Scientist: The target is a cyanobacterial (2Fe-2S) ferredoxin domain-containing protein: MGCSNKIIVCTRGKSCKKKDSPKVFKRLKKLIEESELENVFKVSSSDCFGLCKHGPVVRLKPDGLSYGGVNKDDCGEILSRHAKRRKPIKRLLLKKAR

The starting nanobody, numbered sequentially along its chain, is: QVQLQESGGGLVQPGGSLRLSCTASESDFLIGSMGWYRQISGKERELVARIYLYKPRIDYSDSVKGRFTITRDNTKNTVYLQMNSLKRGDTAVYYCNARVIRGDSLEDIWGQGTQVTVSS

This is the structural model for those sequences.
């Protein structure tokens, strides 16, 4: 087993809850379990750090990338791109914020 | 969309061998596992062998253990089923299967099937 990818969904802010971030978290977790991908991905939730305007927000390590506007239908694409170490999904990619 | 291309079926005598192949088309979808099922006439489709692409795991049905071997060629996105010591009871339509993540769900994708007939 090489590198595990960490997927962090920002779920705990009031705004994140209203933007369906918990649904994205649950969907990613369910897909990973059903697809037997636990050796490739670890999924966790976190507090929001000022990104909820762009929610649902999904962060990726070690890449350091953040996606915004994620819905449950994007979950498969996220898993596919990052399991195959392909380029990030441009339409979801958030710019670095100050 | 994943498409599966199967080949290798045919007619063989008892004790003989056949090798099936299945190639998955390139796609944006993630394939978690691939395998072979068979449908013996008058019976439900049943698992024969499954190889997991992201775990070191292979499942075989008890009826084929020791006789069939599933292998994978990562460079061609292809799985093979080597079927040795074939018996009349192995006569069936064999279907390639891939389990893929599509959008927000895990789905089964099936090949069209290939006939294997074991007869003297």
């Amino acid at each position: 087993m090489g590198c595990s990818n960490k997927i962090i969904v920002c779920t705990r802010g009031k705004s994140c809850k209203k933007k369906d971030s918990p649904k994205v978290f649950k969907r990613l977790k369910k897909l990973i379990e059903e697809s037997e991908l636990e050796n490739v991905f670890k999924v966790s939730s976190s507090d929001c750090f000022g990104l909820c305007k762009h929610g649902p927000v999904v962060r990726l390590k070690p890449d350091g990338l953040s996606y915004g506007g994620v819905n449950k239908d994007d979950c498969g694409e996220i898993l596919s791109r990052h399991a195959k170490r392909r380029k990030p999904i441009k339409r979801l990619l958030l710019k670095k914020a100050r | 969309q994943v498409q599966l291309q199967e080949s290798g079926g045919g007619l063989v005598q008892p004790g003989g061998s056949l090798r099936l192949s299945c190639t998955a088309s390139e796609s944006d979808f993630l394939i978690g596992s691939m395998g072979w099922y068979r449908q013996i006439s008058g019976k439900e489709r049943e698992l024969v062998a499954r190889i997991y692409l992201y775990k070191p795991r292979i499942d075989y049905s008890d009826s084929v253990k020791g006789r069939f071997t599933i292998t994978r060629d990562n460079t061609k996105n292809t799985v093979y089923l080597q079927m040795n010591s074939l018996k009349r009871g192995d006569t069936a339509v064999y279907y390639c299967n891939a389990r893929v993540i599509r959008g927000d769900s895990l789905e089964d994708i099936w090949g069209q099937g290939t006939q294997v007939t074991v007869s003297s």

Colleague: All structures and outcomes here are computed predictions, unconfirmed by measurement.

Scientist: The first round is Phe29→Leu + Gly32→Arg + Tyr52→Thr + Leu106→Trp. What happens?

Colleague: Phe29 has a backbone hydrogen bond to target Lys84, and Gly32 grazes target Ser35. Tyr52 rests against target Glu36, and Leu106 against target Glu34 and Ser35. The set is predicted to be strongly deleterious. No reliable binding pose emerges, so the cause is unclear.

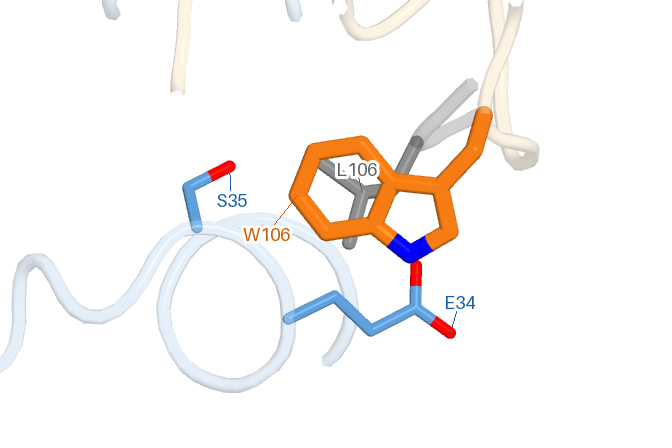
Leu106→Trp, with the old side chain gray, the new one orange, and target Glu34 and Ser35 blue. These views use one predicted model apiece and draw its polar contacts as dashes; the description keeps to bonds found in a majority of the models.

Scientist: What about Arg57→Tyr + Gly103→Lys + Asp104→Tyr + Ser105→Ile?

Colleague: Arg57 and Asp104 form salt bridges with target Glu36 and Lys72, respectively. Gly103 hydrogen-bonds backbone to backbone with target Gly76, and Ser105 brushes target Leu31. This variant is inferior to the start by the score and cannot be placed confidently. Removing both bridges may contribute.

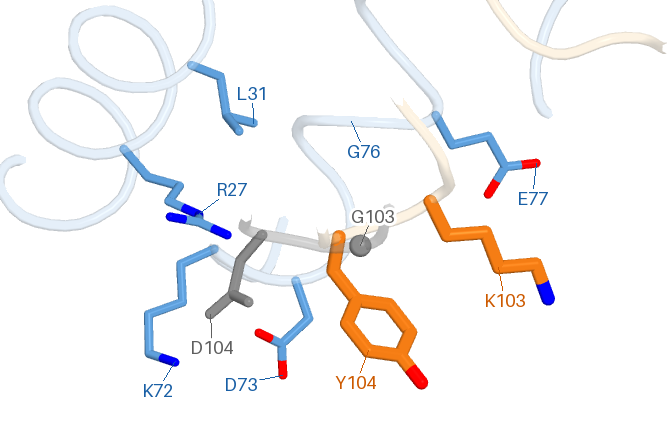
Asp104→Tyr and Gly103→Lys near target Arg27, Lys72, Asp73 and Gly76.

Scientist: And Glu107→Ile alone?

Colleague: This CDR3 residue has no stable target contact. The substitution is predicted to be beneficial and gives the new running best. Isoleucine makes no stable contact either, so contacts don't explain the gain.

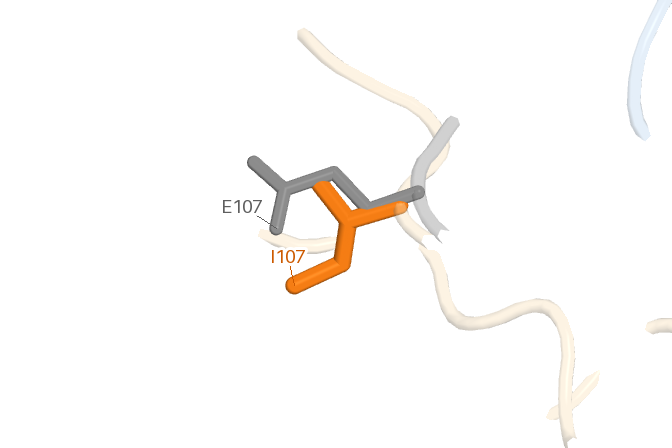
Glu107→Ile, with no target residue near enough to draw.

Scientist: What does Gly32→Thr + Asp104→Pro do on top of that?

Colleague: Gly32 grazes target Ser35. Asp104 contacts target Arg27 and Lys72 but sits near the target's negative Asp73. The pair is predicted to bind more tightly and is kept. Thr32 packs against Ser35 and Pro104 against Asp73, while a backbone hydrogen bond to target Ser80 passes from binder Asp28 to Leu30. Added packing or relief of charge repulsion could be responsible.

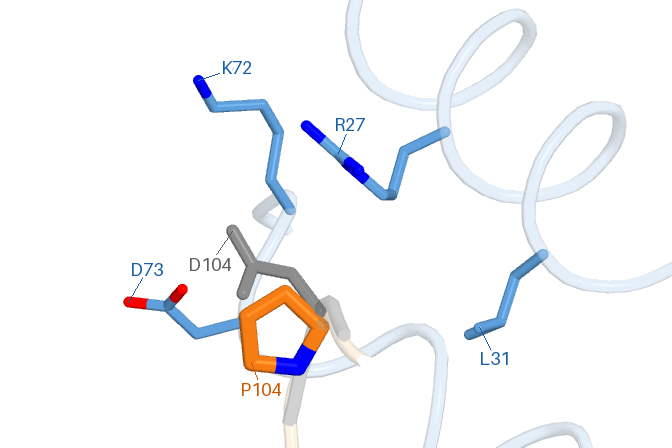
Asp104→Pro beside target Arg27, Lys72 and Asp73.

Scientist: How does Ser27→Phe + Leu30→Ile + Pro56→Val + Ser105→Thr fare?

Colleague: In CDR1, Ser27 has a backbone hydrogen bond to target Lys84, and Leu30 nestles among target Leu37, Ser80, Ala83 and Lys84. Pro56 and Ser105 skim target Asn39 and Leu31. The result is far inferior by the score. Phe27 loses the hydrogen bond, and Ile30 keeps only its packing with Ser80 and Lys84, suggesting a loosened CDR1.

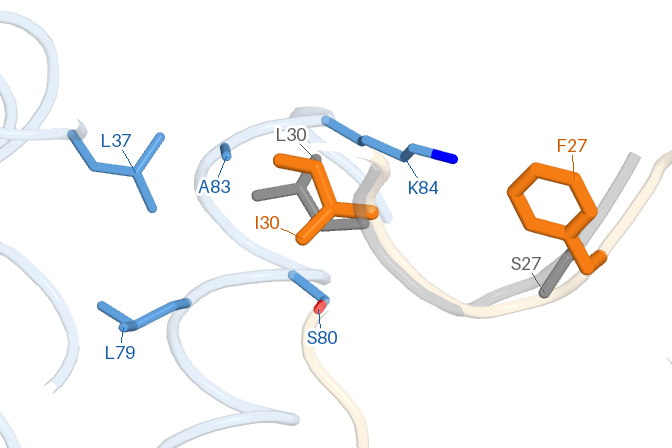
Leu30→Ile and Ser27→Phe near target Leu37, Ser80, Ala83 and Lys84.

Scientist: And Tyr52→Phe + Tyr54→Phe + Ser105→Pro + Leu106→Lys?

Colleague: In CDR2, Tyr52 meets target Glu36, and Tyr54 covers target Leu37 and Val40. Ser105 skims target Leu31, and Leu106 lies against target Glu34 and Ser35. This design is predicted to bind far more weakly. Without a dependable pose, no single substitution can be blamed.

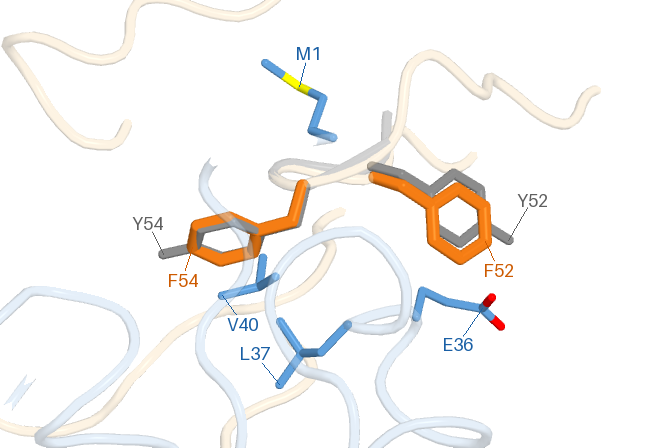
Tyr54→Phe and Tyr52→Phe near target Glu36, Leu37 and Val40.

Scientist: What comes of Pro104→Leu + Leu106→Ile?

Colleague: Pro104 touches target Asp73, and Leu106 target Glu34 and Ser35. The pair is predicted to be strongly deleterious. Both new residues add contacts, but binder Leu30 loses its hydrogen bond to target Ser80, and binder Arg57 its bridge to target Glu36. Extra CDR3 packing may come at the other loops' expense.

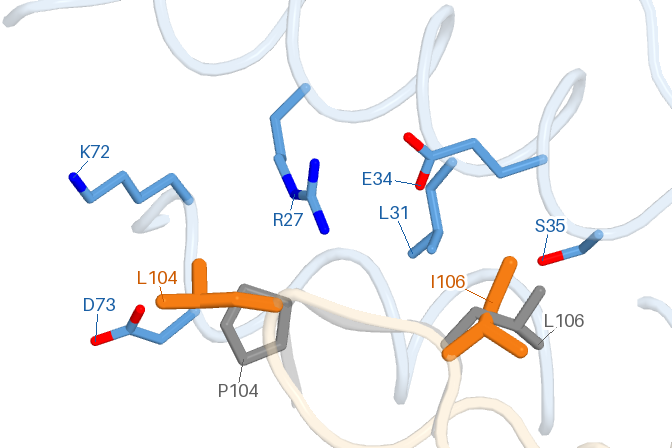
Pro104→Leu and Leu106→Ile near target Arg27, Leu31, Glu34 and Asp73.

Scientist: And Phe29→Glu + Pro56→Gly?

Colleague: Phe29 has its backbone bond to target Lys84, and Pro56 brushes target Asn39. This pair is superior by the score and joins the running best. Glu29 keeps the bond, and Gly56 makes no stable contact. Binder Lys55 packs against target Glu38 but stops bridging to Glu36, and CDR3 loses packing with target Ser35. These shifts don't clearly explain the gain.

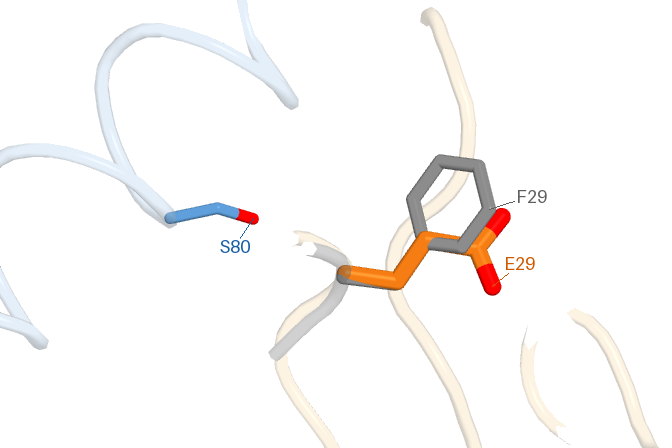
Phe29→Glu near target Ser80.

Scientist: What about Asp28→Glu + Ser105→Asp?

Colleague: Asp28 now only grazes target Ser80 and Lys84, as Ser105 does target Leu31. The round is predicted to be neutral, so neither is kept. Both new side chains make only glancing contacts, which may be why.

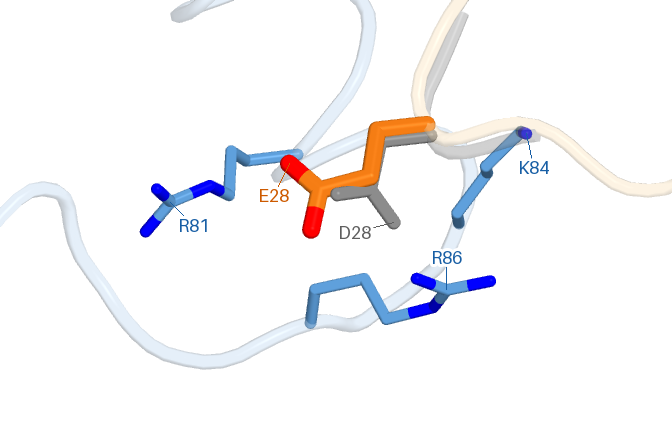
Asp28→Glu near target Arg81, Lys84 and Arg86.

Scientist: And Asp28→Glu by itself?

Colleague: Starting from the same light contacts, it is level by the score and is set aside. Glu28 forms a salt bridge with target Arg86, which apparently adds little.

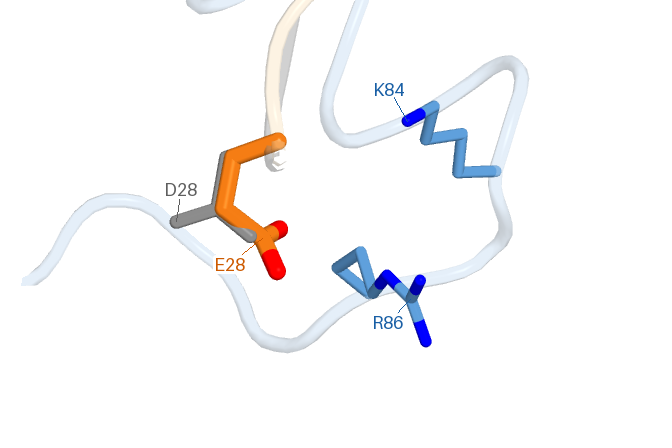
Asp28→Glu beside target Lys84 and Arg86.

Scientist: How does Asp28→Glu + Ile31→Thr + Ser33→Ala + Lys55→Arg do?

Colleague: Asp28 grazes target Ser80 and Lys84, Ile31 and Ser33 lack stable contacts, and Lys55 touches target Glu36 while bridging to Glu38. The design is predicted to bind more tightly, and all four carry forward. Arg55 bridges to Glu36, Glu28 gains a backbone hydrogen bond to Ser80, and binder Leu30 loses its own while trading target Leu37 for Leu79. Arginine's broad charged group may suit this acidic loop, but its effect isn't isolated.

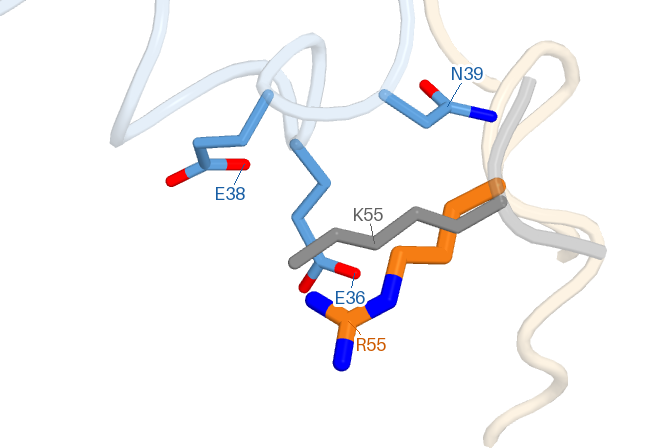
Lys55→Arg near target Glu36, Glu38 and Asn39.

Scientist: What does Arg57→Lys do?

Colleague: Arg57 pairs with target Glu36. The substitution is predicted to be neutral, and the running best stands. Lysine keeps the salt bridge, so either positive side chain seems adequate.

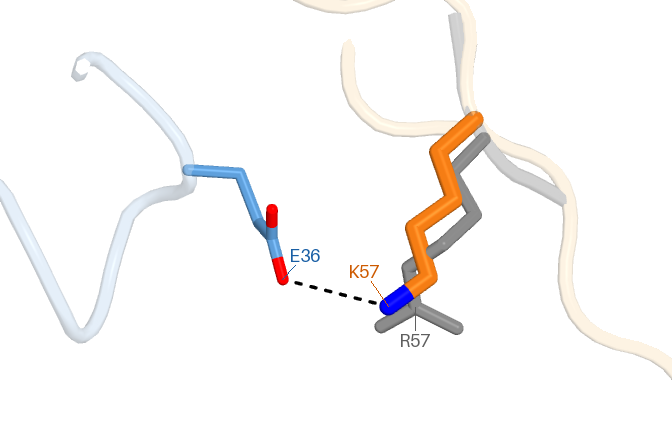
Arg57→Lys beside target Glu36.

Scientist: And Gly103→Val?

Colleague: Gly103 hydrogen-bonds to the backbone of target Gly76, in a helix. Valine is predicted to be deleterious. It packs against target Glu77, but that bond disappears, as does binder Glu28's to target Ser80. A side chain here probably obstructs the backbones' close approach.

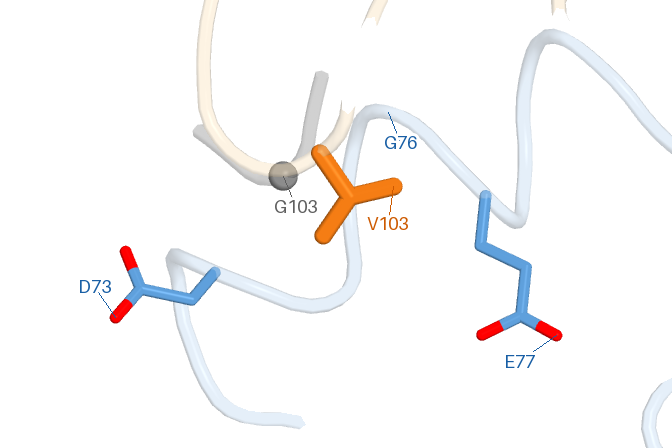
Gly103→Val near target Asp73, Gly76 and Glu77.

Scientist: What about Tyr52→Phe + Gly103→Ala?

Colleague: Tyr52 lies against target Glu36, and Gly103 bonds to target Gly76. The variant is predicted to bind more weakly. Phe52 retains its packing, whereas Ala103 loses the bond and just brushes target Asp73. Even a methyl group may be too much, though the missing tyrosine hydroxyl could also matter.

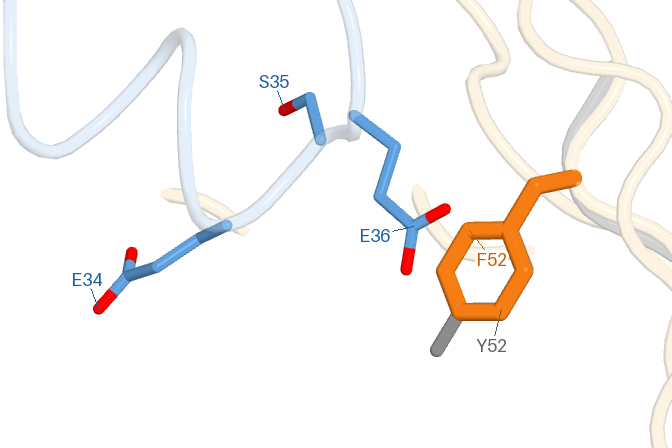
Tyr52→Phe near target Glu34, Ser35 and Glu36.

Scientist: And Tyr52→Pro + Ile101→Val + Gly103→Arg + Ser105→Phe?

Colleague: Tyr52 and Gly103 have those same contacts, while Ile101 presses against target Leu31 and Ser105 skims it. The set is far inferior by the score, with no trustworthy pose. Losing the glycine is one plausible cause among several.

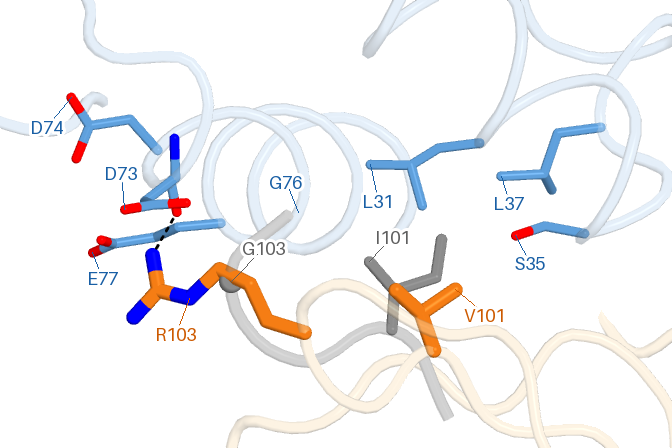
Gly103→Arg and Ile101→Val near target Leu31, Asp73 and Gly76.

Scientist: How does Arg57→Lys + Asp108→His fare?

Colleague: Arg57 bridges to target Glu36, and Asp108 has no stable contact. The pair is predicted to be neutral and isn't kept. Lys57 preserves the bridge and His108 finds no partner, which probably accounts for it.

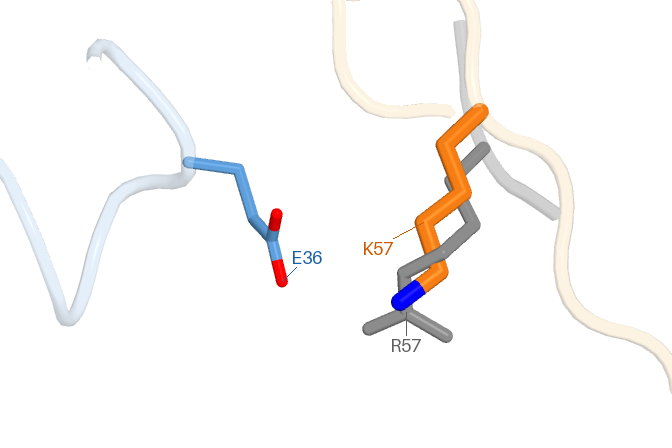
Arg57→Lys near target Glu36.

Scientist: And Leu30→Ile + Tyr54→Phe?

Colleague: Leu30 sits among target Leu79, Ser80, Ala83 and Lys84. Tyr54 covers target Leu37 and Val40, with a backbone hydrogen bond to Asn39. The pair is predicted to be deleterious. Phe54 keeps those contacts, but Ile30 retains only Ser80. Isoleucine branches closer to the backbone than leucine and seems to fit this helix less well.

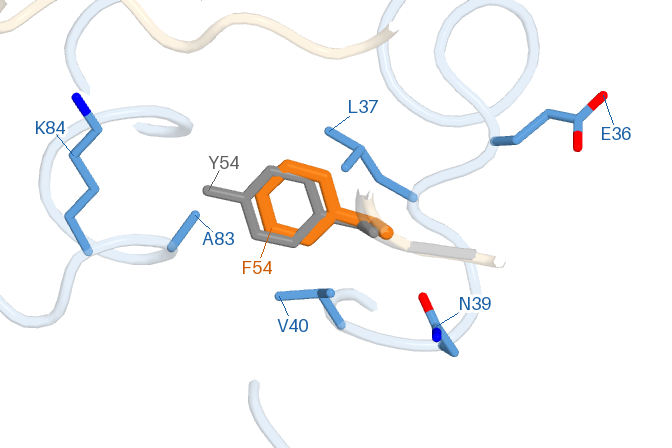
Tyr54→Phe near target Leu37, Asn39 and Val40.

Scientist: Which design is best overall?

Colleague: The one from round eleven, far superior to the start by the score and with a confidently modelled interface. It carries Asp28→Glu + Phe29→Glu + Ile31→Thr + Gly32→Thr + Ser33→Ala + Lys55→Arg + Pro56→Gly + Asp104→Pro + Glu107→Ile.

Its sequence is: QVQLQESGGGLVQPGGSLRLSCTASESEELTTAMGWYRQISGKERELVARIYLYRGRIDYSDSVKGRFTITRDNTKNTVYLQMNSLKRGDTAVYYCNARVIRGPSLIDIWGQGTQVTVSS

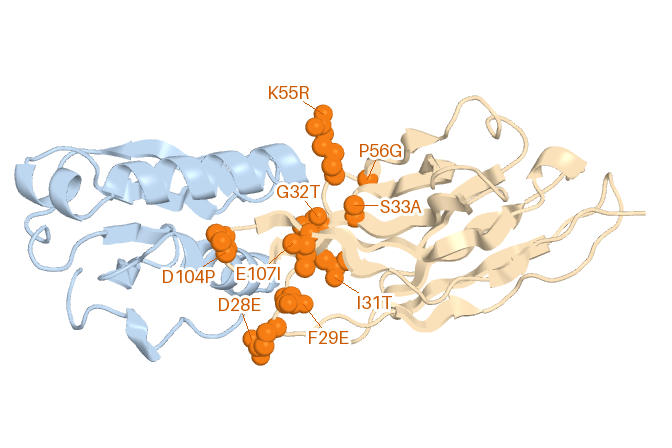
The final complex, with the target pale blue, the binder pale orange and substituted side chains as orange spheres.

Scientist: So what does this target want from a binder?

Colleague: In CDR1, the predictions favor leucine at 30 against the target helix spanning Leu79 to Lys84, beside backbone hydrogen bonds from binder positions 27 to 29. In CDR2, they favor aromatic rings at 52 and 54, over target Glu36, Leu37 and Val40, and positive side chains at 55 and 57 facing the acidic loop. In CDR3, they favor glycine at 103 against target Gly76, with hydrophobic Ile101 and Leu106 along target Leu31 and Glu34. Binder Thr32 and Pro104 are favored as a pair, and isoleucine over glutamate at 107 despite its lack of contact.

The predictions argue against any side chain at 103 and, less directly, against isoleucine at 30. They also discourage gaining contacts in one loop while giving up hydrogen bonds and salt bridges in the others.